# Side chains at the interface of a TorD minibinder

The target is the molecular chaperone TorD from Shewanella.

Target sequence: MRLGLLIANLFNALGVNSVEASMTISREEMQAMAQVLHNLWFQPPSAELLAQFSQVDWCQEWPLARSQASMQGCELLSKPQASLDELLKDYSRLFIGPGVPLCPPWGSVYLCETGLLNDVSTQALMAFYRQAGINIDSERNEPLDHMGLLLAMLANGLGADAALGSDEIYCSDAWLAQLLAQFIMTFAPACIDRLADHSDTDYYRALALLTRDYLQQLTVWLELQG

Starting minibinder: MKLSESFVKYLREMIKEGYKVYVVDSKGKKEELPNAEYESDDTGKIIIVLKKEGDRLTYFLSVKDGEYVPYLEVEYRKKR

A model of the two together, with the target as the first chain:
Amino acid sequence: MRLGLLIANLFNALGVNSVEASMTISREEMQAMAQVLHNLWFQPPSAELLAQFSQVDWCQEWPLARSQASMQGCELLSKPQASLDELLKDYSRLFIGPGVPLCPPWGSVYLCETGLLNDVSTQALMAFYRQAGINIDSERNEPLDHMGLLLAMLANGLGADAALGSDEIYCSDAWLAQLLAQFIMTFAPACIDRLADHSDTDYYRALALLTRDYLQQLTVWLELQG
Amino acid sequence: MKLSESFVKYLREMIKEGYKVYVVDSKGKKEELPNAEYESDDTGKIIIVLKKEGDRLTYFLSVKDGEYVPYLEVEYRKKR
Repeated sequence: MRLGLLIANLFNALGVNSVEASMTISREEMQAMAQVLHNLWFQPPSAELLAQFSQVDWCQEWPLARSQASMQGCELLSKPQASLDELLKDYSRLFIGPGVPLCPPWGSVYLCETGLLNDVSTQALMAFYRQAGINIDSERNEPLDHMGLLLAMLANGLGADAALGSDEIYCSDAWLAQLLAQFIMTFAPACIDRLADHSDTDYYRALALLTRDYLQQLTVWLELQG
Repeated sequence: MKLSESFVKYLREMIKEGYKVYVVDSKGKKEELPNAEYESDDTGKIIIVLKKEGDRLTYFLSVKDGEYVPYLEVEYRKKR
């Protein structure tokens, strides 16, 4: 007789296990996912990255894999990938060129009437960082509203308090929620739609699925921290 | 793999200036590096954080030629 199972189901109905389940995603796990997505958006595919990915049990290790969208993305990453040449061609078509990228990864392209880089929305993001005392330097000199750099900033801010301990507030959860609401979610759904619509490889189809779910879940997660 | 020699030299100068240095590995595990030495078989990307009163530097590192090499820096300085 399983009296313990009946009691556990009663506690789930009272929201005890439901609260624990919704809180099972740690700050470290939210940071790690942001870091993975940053790499996929910002870095071209490489033999080293593919070797790492082949060793990951995505469906078991991706913290959000219980979501249908994330599970589908994890299943795509768990399959044999296209060749490095095919992945690099898809990366270039989607994010680089030649010509206009099929999935421009910069916020100002979606938010500004000109559709150009380094426009008023980019300047607003730079002011937002300056007001927080933040300066960002990348080797590629990318506009700061690049999806990959925004994901790096999420990873940076999520790691500031939980992973290292600090007496000071650095990139508070309220600040991260503002970054996400005002400078990411304003264009990310459209950008991710472009990625989903134009990807030739399961690698980049997975990126669309994982990024969309992550940003939606992070929005809720940050509200729960407050 | 190890941090690149030029980056270790830089980190040691920062330790002399009073910074504490931490690594966050690709799985989120944190460790302090009191003498800026780090070696791991982890081929994933890692983060190095430097902290000093009111200042924080964050470096994103990738593996290049068998070493961890920084490619992105985020600097936070406490607003004056």

Every structure and every effect on binding described here comes from computation, not from measurement.

## Strands 3 and 5

When V49→F, on strand 3 of the binder, is modeled, the complex with the target is greatly destabilized. V49 has no steady contact with TorD, and the mutant cannot be placed reliably, so contacts do not explain the loss. The larger ring may disturb the binder's own packing. The starting design remains the template, the best design so far, on which each mutant is built and against which it is judged.

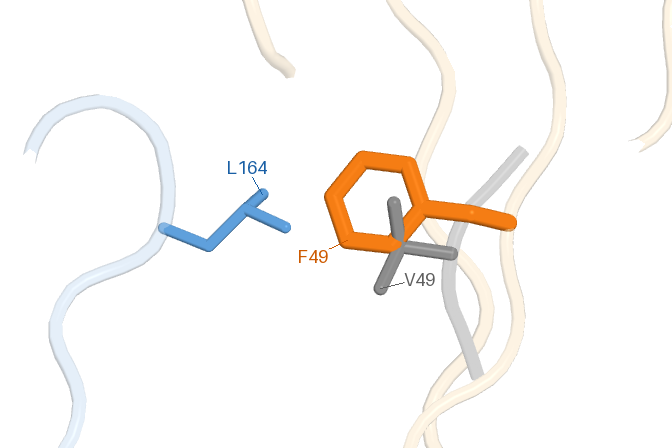
V49→F laid onto the template's pose near target L164, with the old side chain gray, the new one orange and the target blue. These views use one predicted model apiece and draw its polar contacts as dashes; only those that persist from model to model count as bonds in the text.

Y71→E, on strand 5, seems to diminish predicted affinity. The tyrosine hydrogen-bonds to target H38 and N39, rests against F42 and E139, and pairs its backbone with that of E139. The mutant has no dependable binding geometry. Glutamate probably suffers both from lacking the ring and from bringing a negative charge near target E139. Y71 stays.

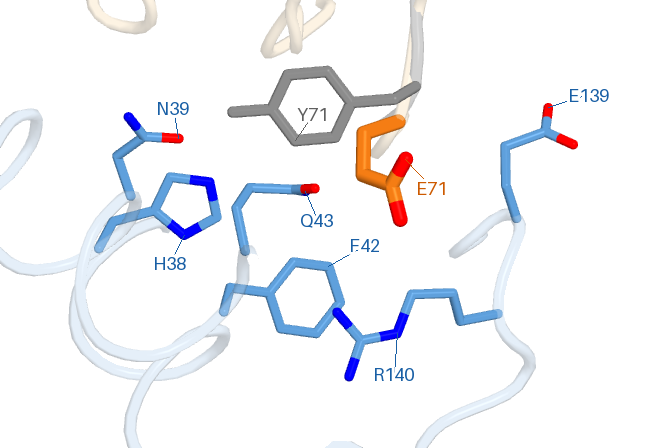
Y71→E, with target H38, N39, F42 and E139.

On this prediction, L72→Q, one step along strand 5, would make binding far weaker. The leucine lies against target S138 and L149, while the mutant's position on TorD is uncertain. Glutamine is of broadly similar size, which suggests that the trouble is chemical: its amide needs hydrogen-bond partners that a leucine side chain on the target cannot supply. The template keeps L72.

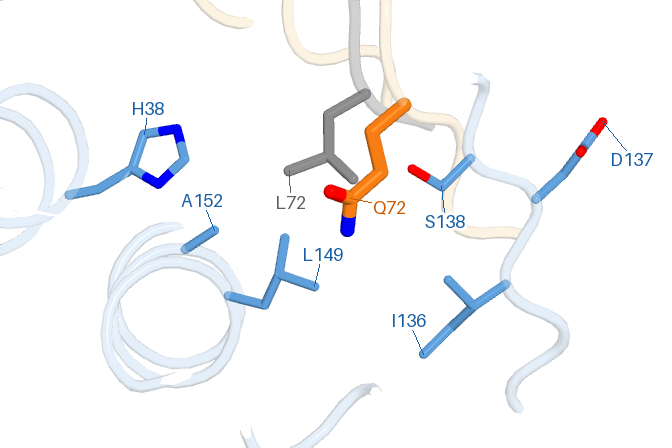
L72→Q, with target I136, S138 and L149.

If V74→I is applied to strand 5, binding is expected to go up. The valine touches target I136, M153 and N156, where a strand of TorD lies beside a helix. Isoleucine keeps these neighbors and also reaches target A152. Both residues are β-branched and suit a strand, so the extra carbon plausibly fills spare room without upsetting the backbone. This mutant becomes the template.

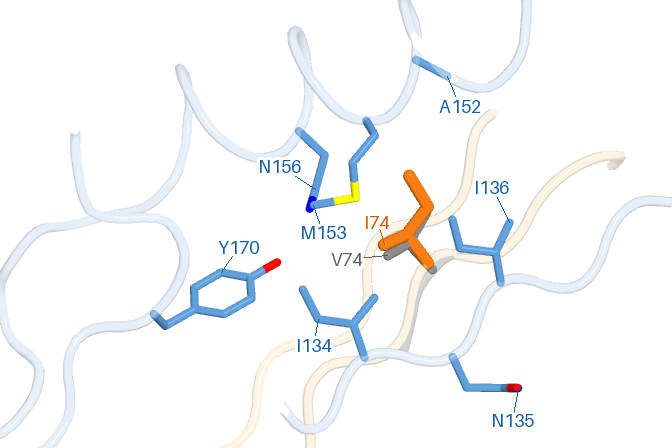
V74→I, with target I136, A152, M153 and N156.

Swapped into the new template, I74→H severely impairs predicted binding. In place of the isoleucine's fit against target I136, A152, M153 and N156, the model offers no trustworthy arrangement. A site that accepts a little more hydrocarbon apparently does not accept a flat, polar ring. I74 is retained.

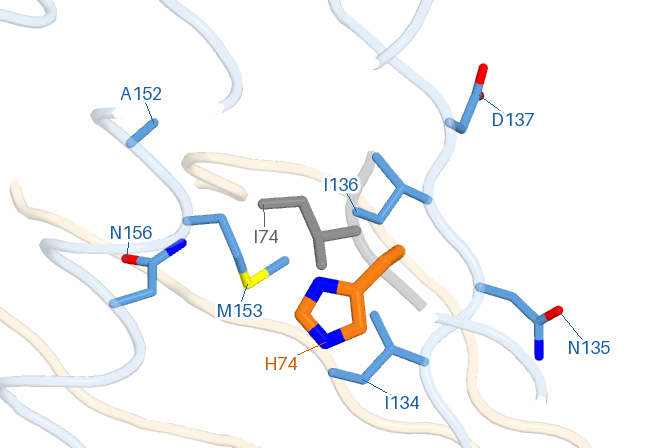
I74→H, with target I136, A152, M153 and N156.

## The loops and strand 2

The G44→L mutant alters a loop of the template, and toward the target it is predicted to be much the stronger binder. The glycine only grazes target Q52. Leucine settles against L49, Q52 and F53 on a target helix, and its backbone hydrogen-bonds to N39 and Q52. Elsewhere, binder K27 gains a salt bridge with target E61, and binder D42 a hydrogen bond to Q52. The likely reading is that leucine covers an unused hydrophobic patch and seats the loop well enough for polar contacts to form. The swap is carried forward alongside I74.

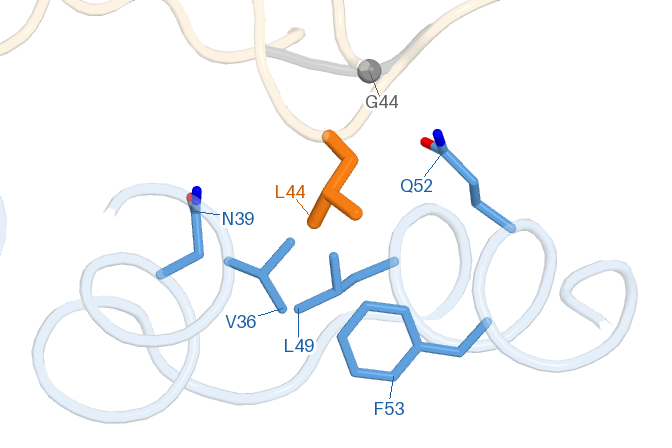
G44→L, with target N39, L49, Q52 and F53.

When G54→W is modeled in another binder loop, the complex is strongly destabilized. G54 makes no lasting contact with TorD and the mutant finds no convincing placement, so the contacts give no explanation. Glycine can adopt backbone angles that are costly for other residues, and this loop may need that freedom or may lack room for tryptophan. The swap is dropped.

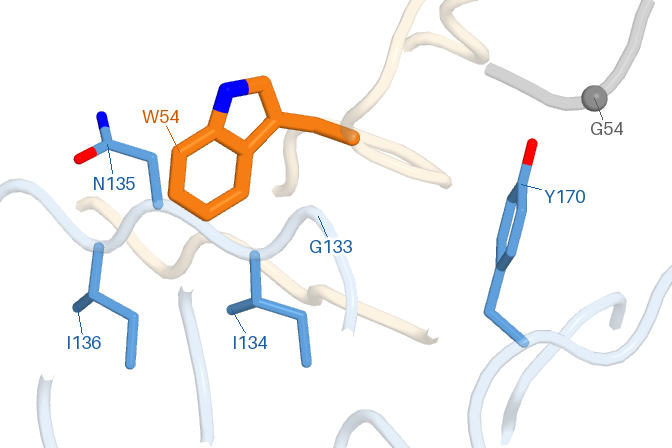
G54→W laid onto the template's pose, with target G133, I134, N135 and Y170.

K30→L, on strand 2, seems to leave predicted affinity intact. The lysine has no steady partner in this template, whereas leucine leans on target D161. Binder R56 gains a hydrogen bond to target N156 but leaves A160, and the salt bridge from binder K27 to target E61 disappears. These shifts may cancel, and a hydrocarbon probably gains little from touching an aspartate. The template is unchanged.

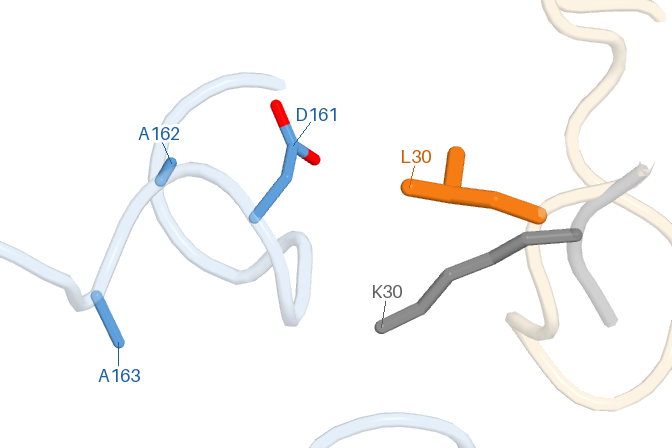
K30→L, with target D161, A162 and A163.

On this prediction, K30→Y would make binding essentially no different. Unlike the lysine, tyrosine hydrogen-bonds to target D161 and the backbone of G159, and lies against D161 and L164. Binder Y22 also meets target L164, while binder R56 trades its contact with target A160 for hydrogen bonds to N156. More contacts need not raise predicted affinity: at the edge of an interface, new hydrogen bonds may merely replace those made with water. K30 stays.

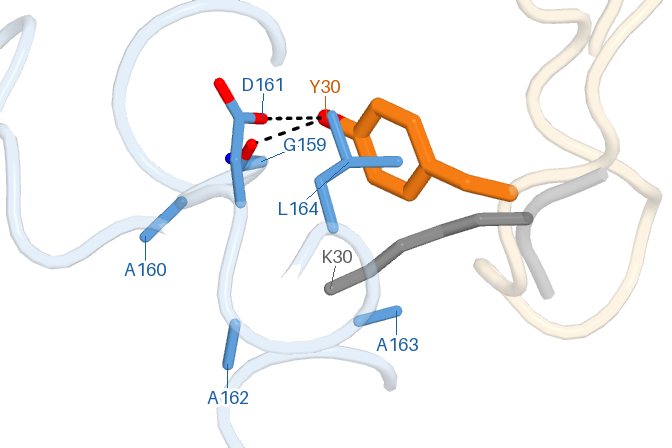
K30→Y, with target G159, D161 and L164.

If T43→K is applied to the loop that carries L44, binding is expected to stay flat. Threonine hydrogen-bonds to target Q52 through both its backbone and its side chain. Lysine keeps the backbone bond, loses the other, and lies along target E48 and Q52. The backbone of binder K29 also bonds to target E28, and binder K30 forms a salt bridge with target D161. The exchange appears about even and is not carried forward.

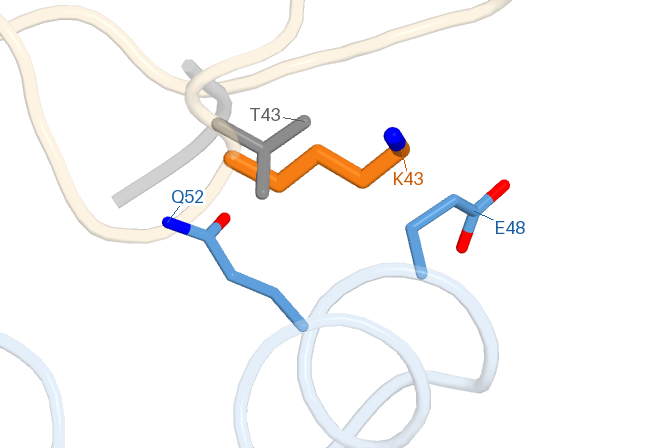
T43→K, with target E48 and Q52.

Swapped into the template, G54→I sharply impairs modeled binding. The loop glycine has no regular target contact to lose, and the mutant's binding mode is unresolved. Isoleucine is much smaller than tryptophan, yet both are very costly. This points to a need for glycine's flexibility or minimal size, though the contacts cannot say which. G54 is kept.

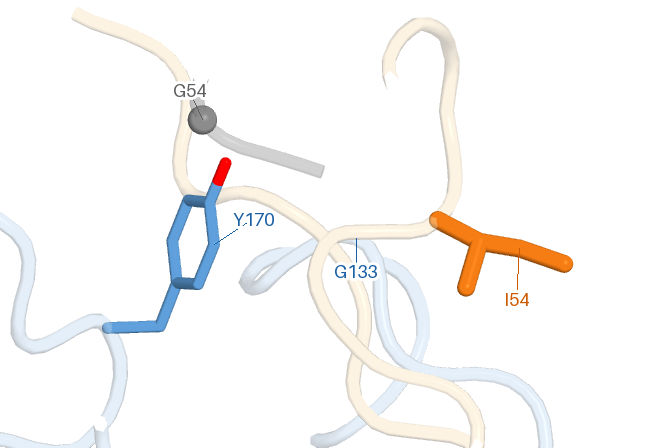
G54→I laid onto the template's pose, with target G133 and Y170.

Built from the template, the K45→G loop mutant is by far the stronger binder in the prediction. The lysine rests against target Q35, whereas glycine makes a backbone hydrogen bond to it. New backbone bonds also join binder V24 to target Q35 and binder T43 to target N39, and binder K30 pairs with target D161. In exchange, binder D42 loses its bond to target Q52, and binder T58 its packing against target N156.

Removing the long side chain plausibly lets the loop bend closer to the target helix, where backbone groups can meet the amides of Q35 and N39. G45 joins L44 and I74 in the template.

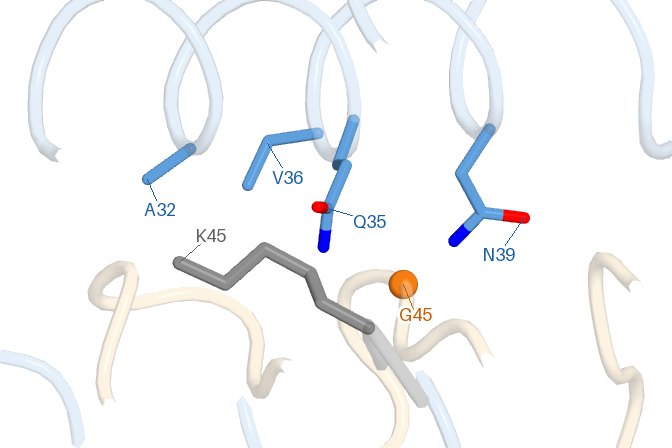
K45→G, with target A32, Q35, V36 and N39.

## The strand pairing and the rim

When E75→Q is modeled on strand 5, the stability of the complex is about the same. Both residues make the same backbone-to-backbone hydrogen bond with target N135, part of the pairing between this strand and a strand of TorD. Such pairing uses main-chain atoms, which probably explains why the charge matters so little. The salt bridge from binder K30 to target D161 is lost without evident cost. The template keeps E75.

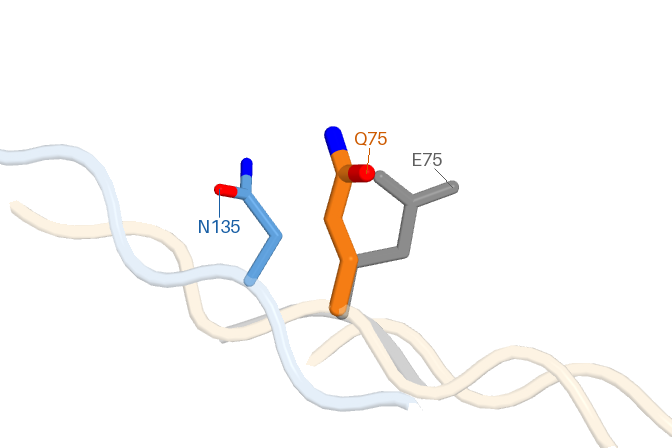
E75→Q, with target N135.

R77→N, farther along strand 5, seems to leave computed affinity where it was. Asparagine preserves the arginine's main-chain hydrogen bond to the backbone of target G133, and binder K30 again parts from target D161. Here too the backbone appears to do the work, since a long, charged side chain and a short, neutral one serve about equally. R77 remains.

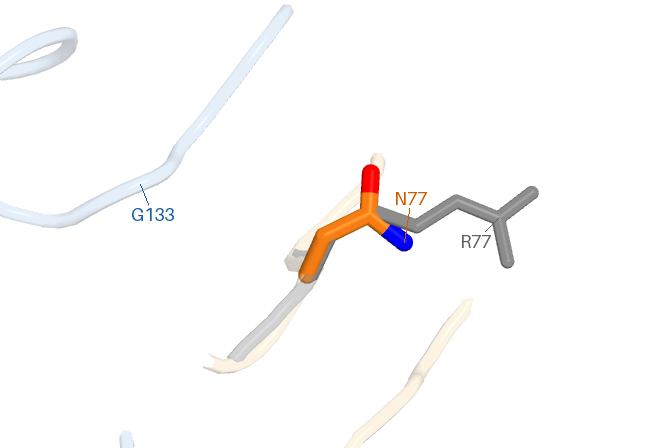
R77→N, with target G133.

On this prediction, Y71→P would make binding much weaker. In the current template the tyrosine hydrogen-bonds to target H38, nestles against H38, F42 and Q43, and pairs with the backbone of E139. No reliable complex emerges for the mutant. Proline, like glutamate, lacks the aromatic ring. It also has no backbone NH and fits poorly in a strand, so it may damage packing and pairing together. Y71 is retained.

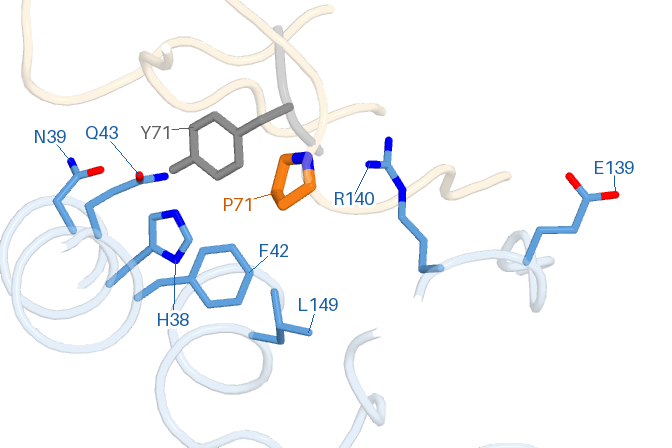
Y71→P, with target H38, F42, Q43 and E139.

If the loop swap D41→E is applied to the binder, predicted binding stays level. Aspartate only brushes target Q52, and glutamate does no more despite its extra length. The link between binder K30 and target D161 drops out once more. Keeping the same charge at so peripheral a position presumably changes little that TorD encounters, and the template stands.

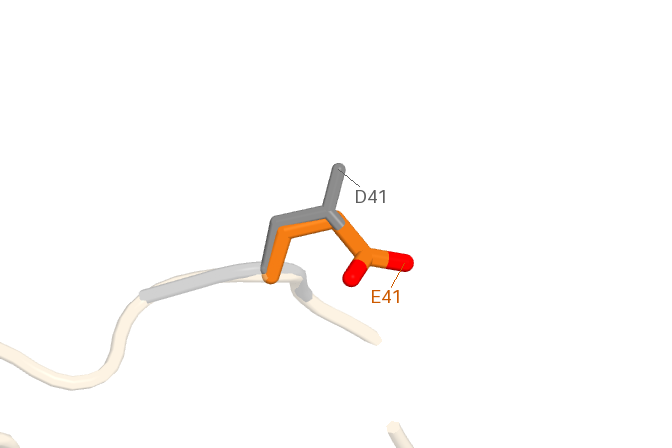
D41→E, with no target residue close enough to be drawn.

Swapped into the template, K30→R on strand 2 does not appreciably alter predicted binding. The lysine's salt bridge with target D161 gives way to glancing contacts between arginine and target Q31 and G159. That bridge comes and goes among mutants that fare alike, so it probably contributes little. The swap is not adopted.

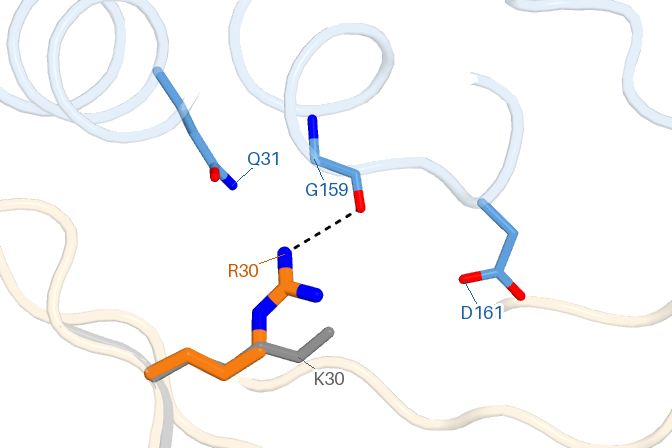
K30→R, with target Q31, G159 and D161.

## The interface as a whole

The best design of the series is G44→L + K45→G + V74→I, which is predicted to bind far better than the starting design and has a confidently modeled interface.

Its sequence: MKLSESFVKYLREMIKEGYKVYVVDSKGKKEELPNAEYESDDTLGIIIVLKKEGDRLTYFLSVKDGEYVPYLEIEYRKKR

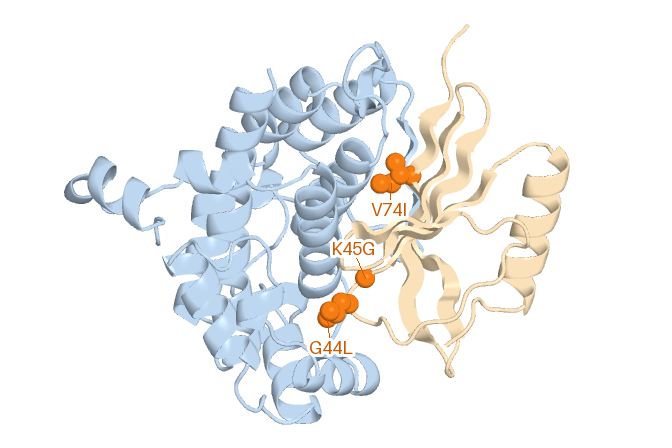
The whole final complex, with the target pale blue, the binder pale orange and the side chains that differ from the start as orange spheres.

The predictions favor a binder whose strand 5 pairs with the backbone of target G133, N135, D137 and E139 while presenting well-fitted side chains. Binder position 71 does best with tyrosine, which offers both a ring and a hydrogen bond near target H38 and F42. Position 72 favors a nonpolar leucine against target L149. Position 74 favors isoleucine over valine among target I136, A152 and M153. Binder I47, R56, F60 and Y76 add packing in the model, but no swap tests their importance.

The other favored anchor is the loop at binder positions 44 and 45. It does best with a hydrophobic leucine at 44, which in the final model meets target Q52, F53 and W58, and with glycine at 45, whose backbone bonds to target Q35. Binder positions 30, 41, 43, 75 and 77 tolerate the swaps tried but gain nothing clear from them, even where contacts are added.

The predictions argue against polar replacements for the nonpolar side chains at binder positions 72 and 74, and against glutamate or proline at 71. They also disfavor added bulk at V49 and G54, even though neither makes steady contact with TorD.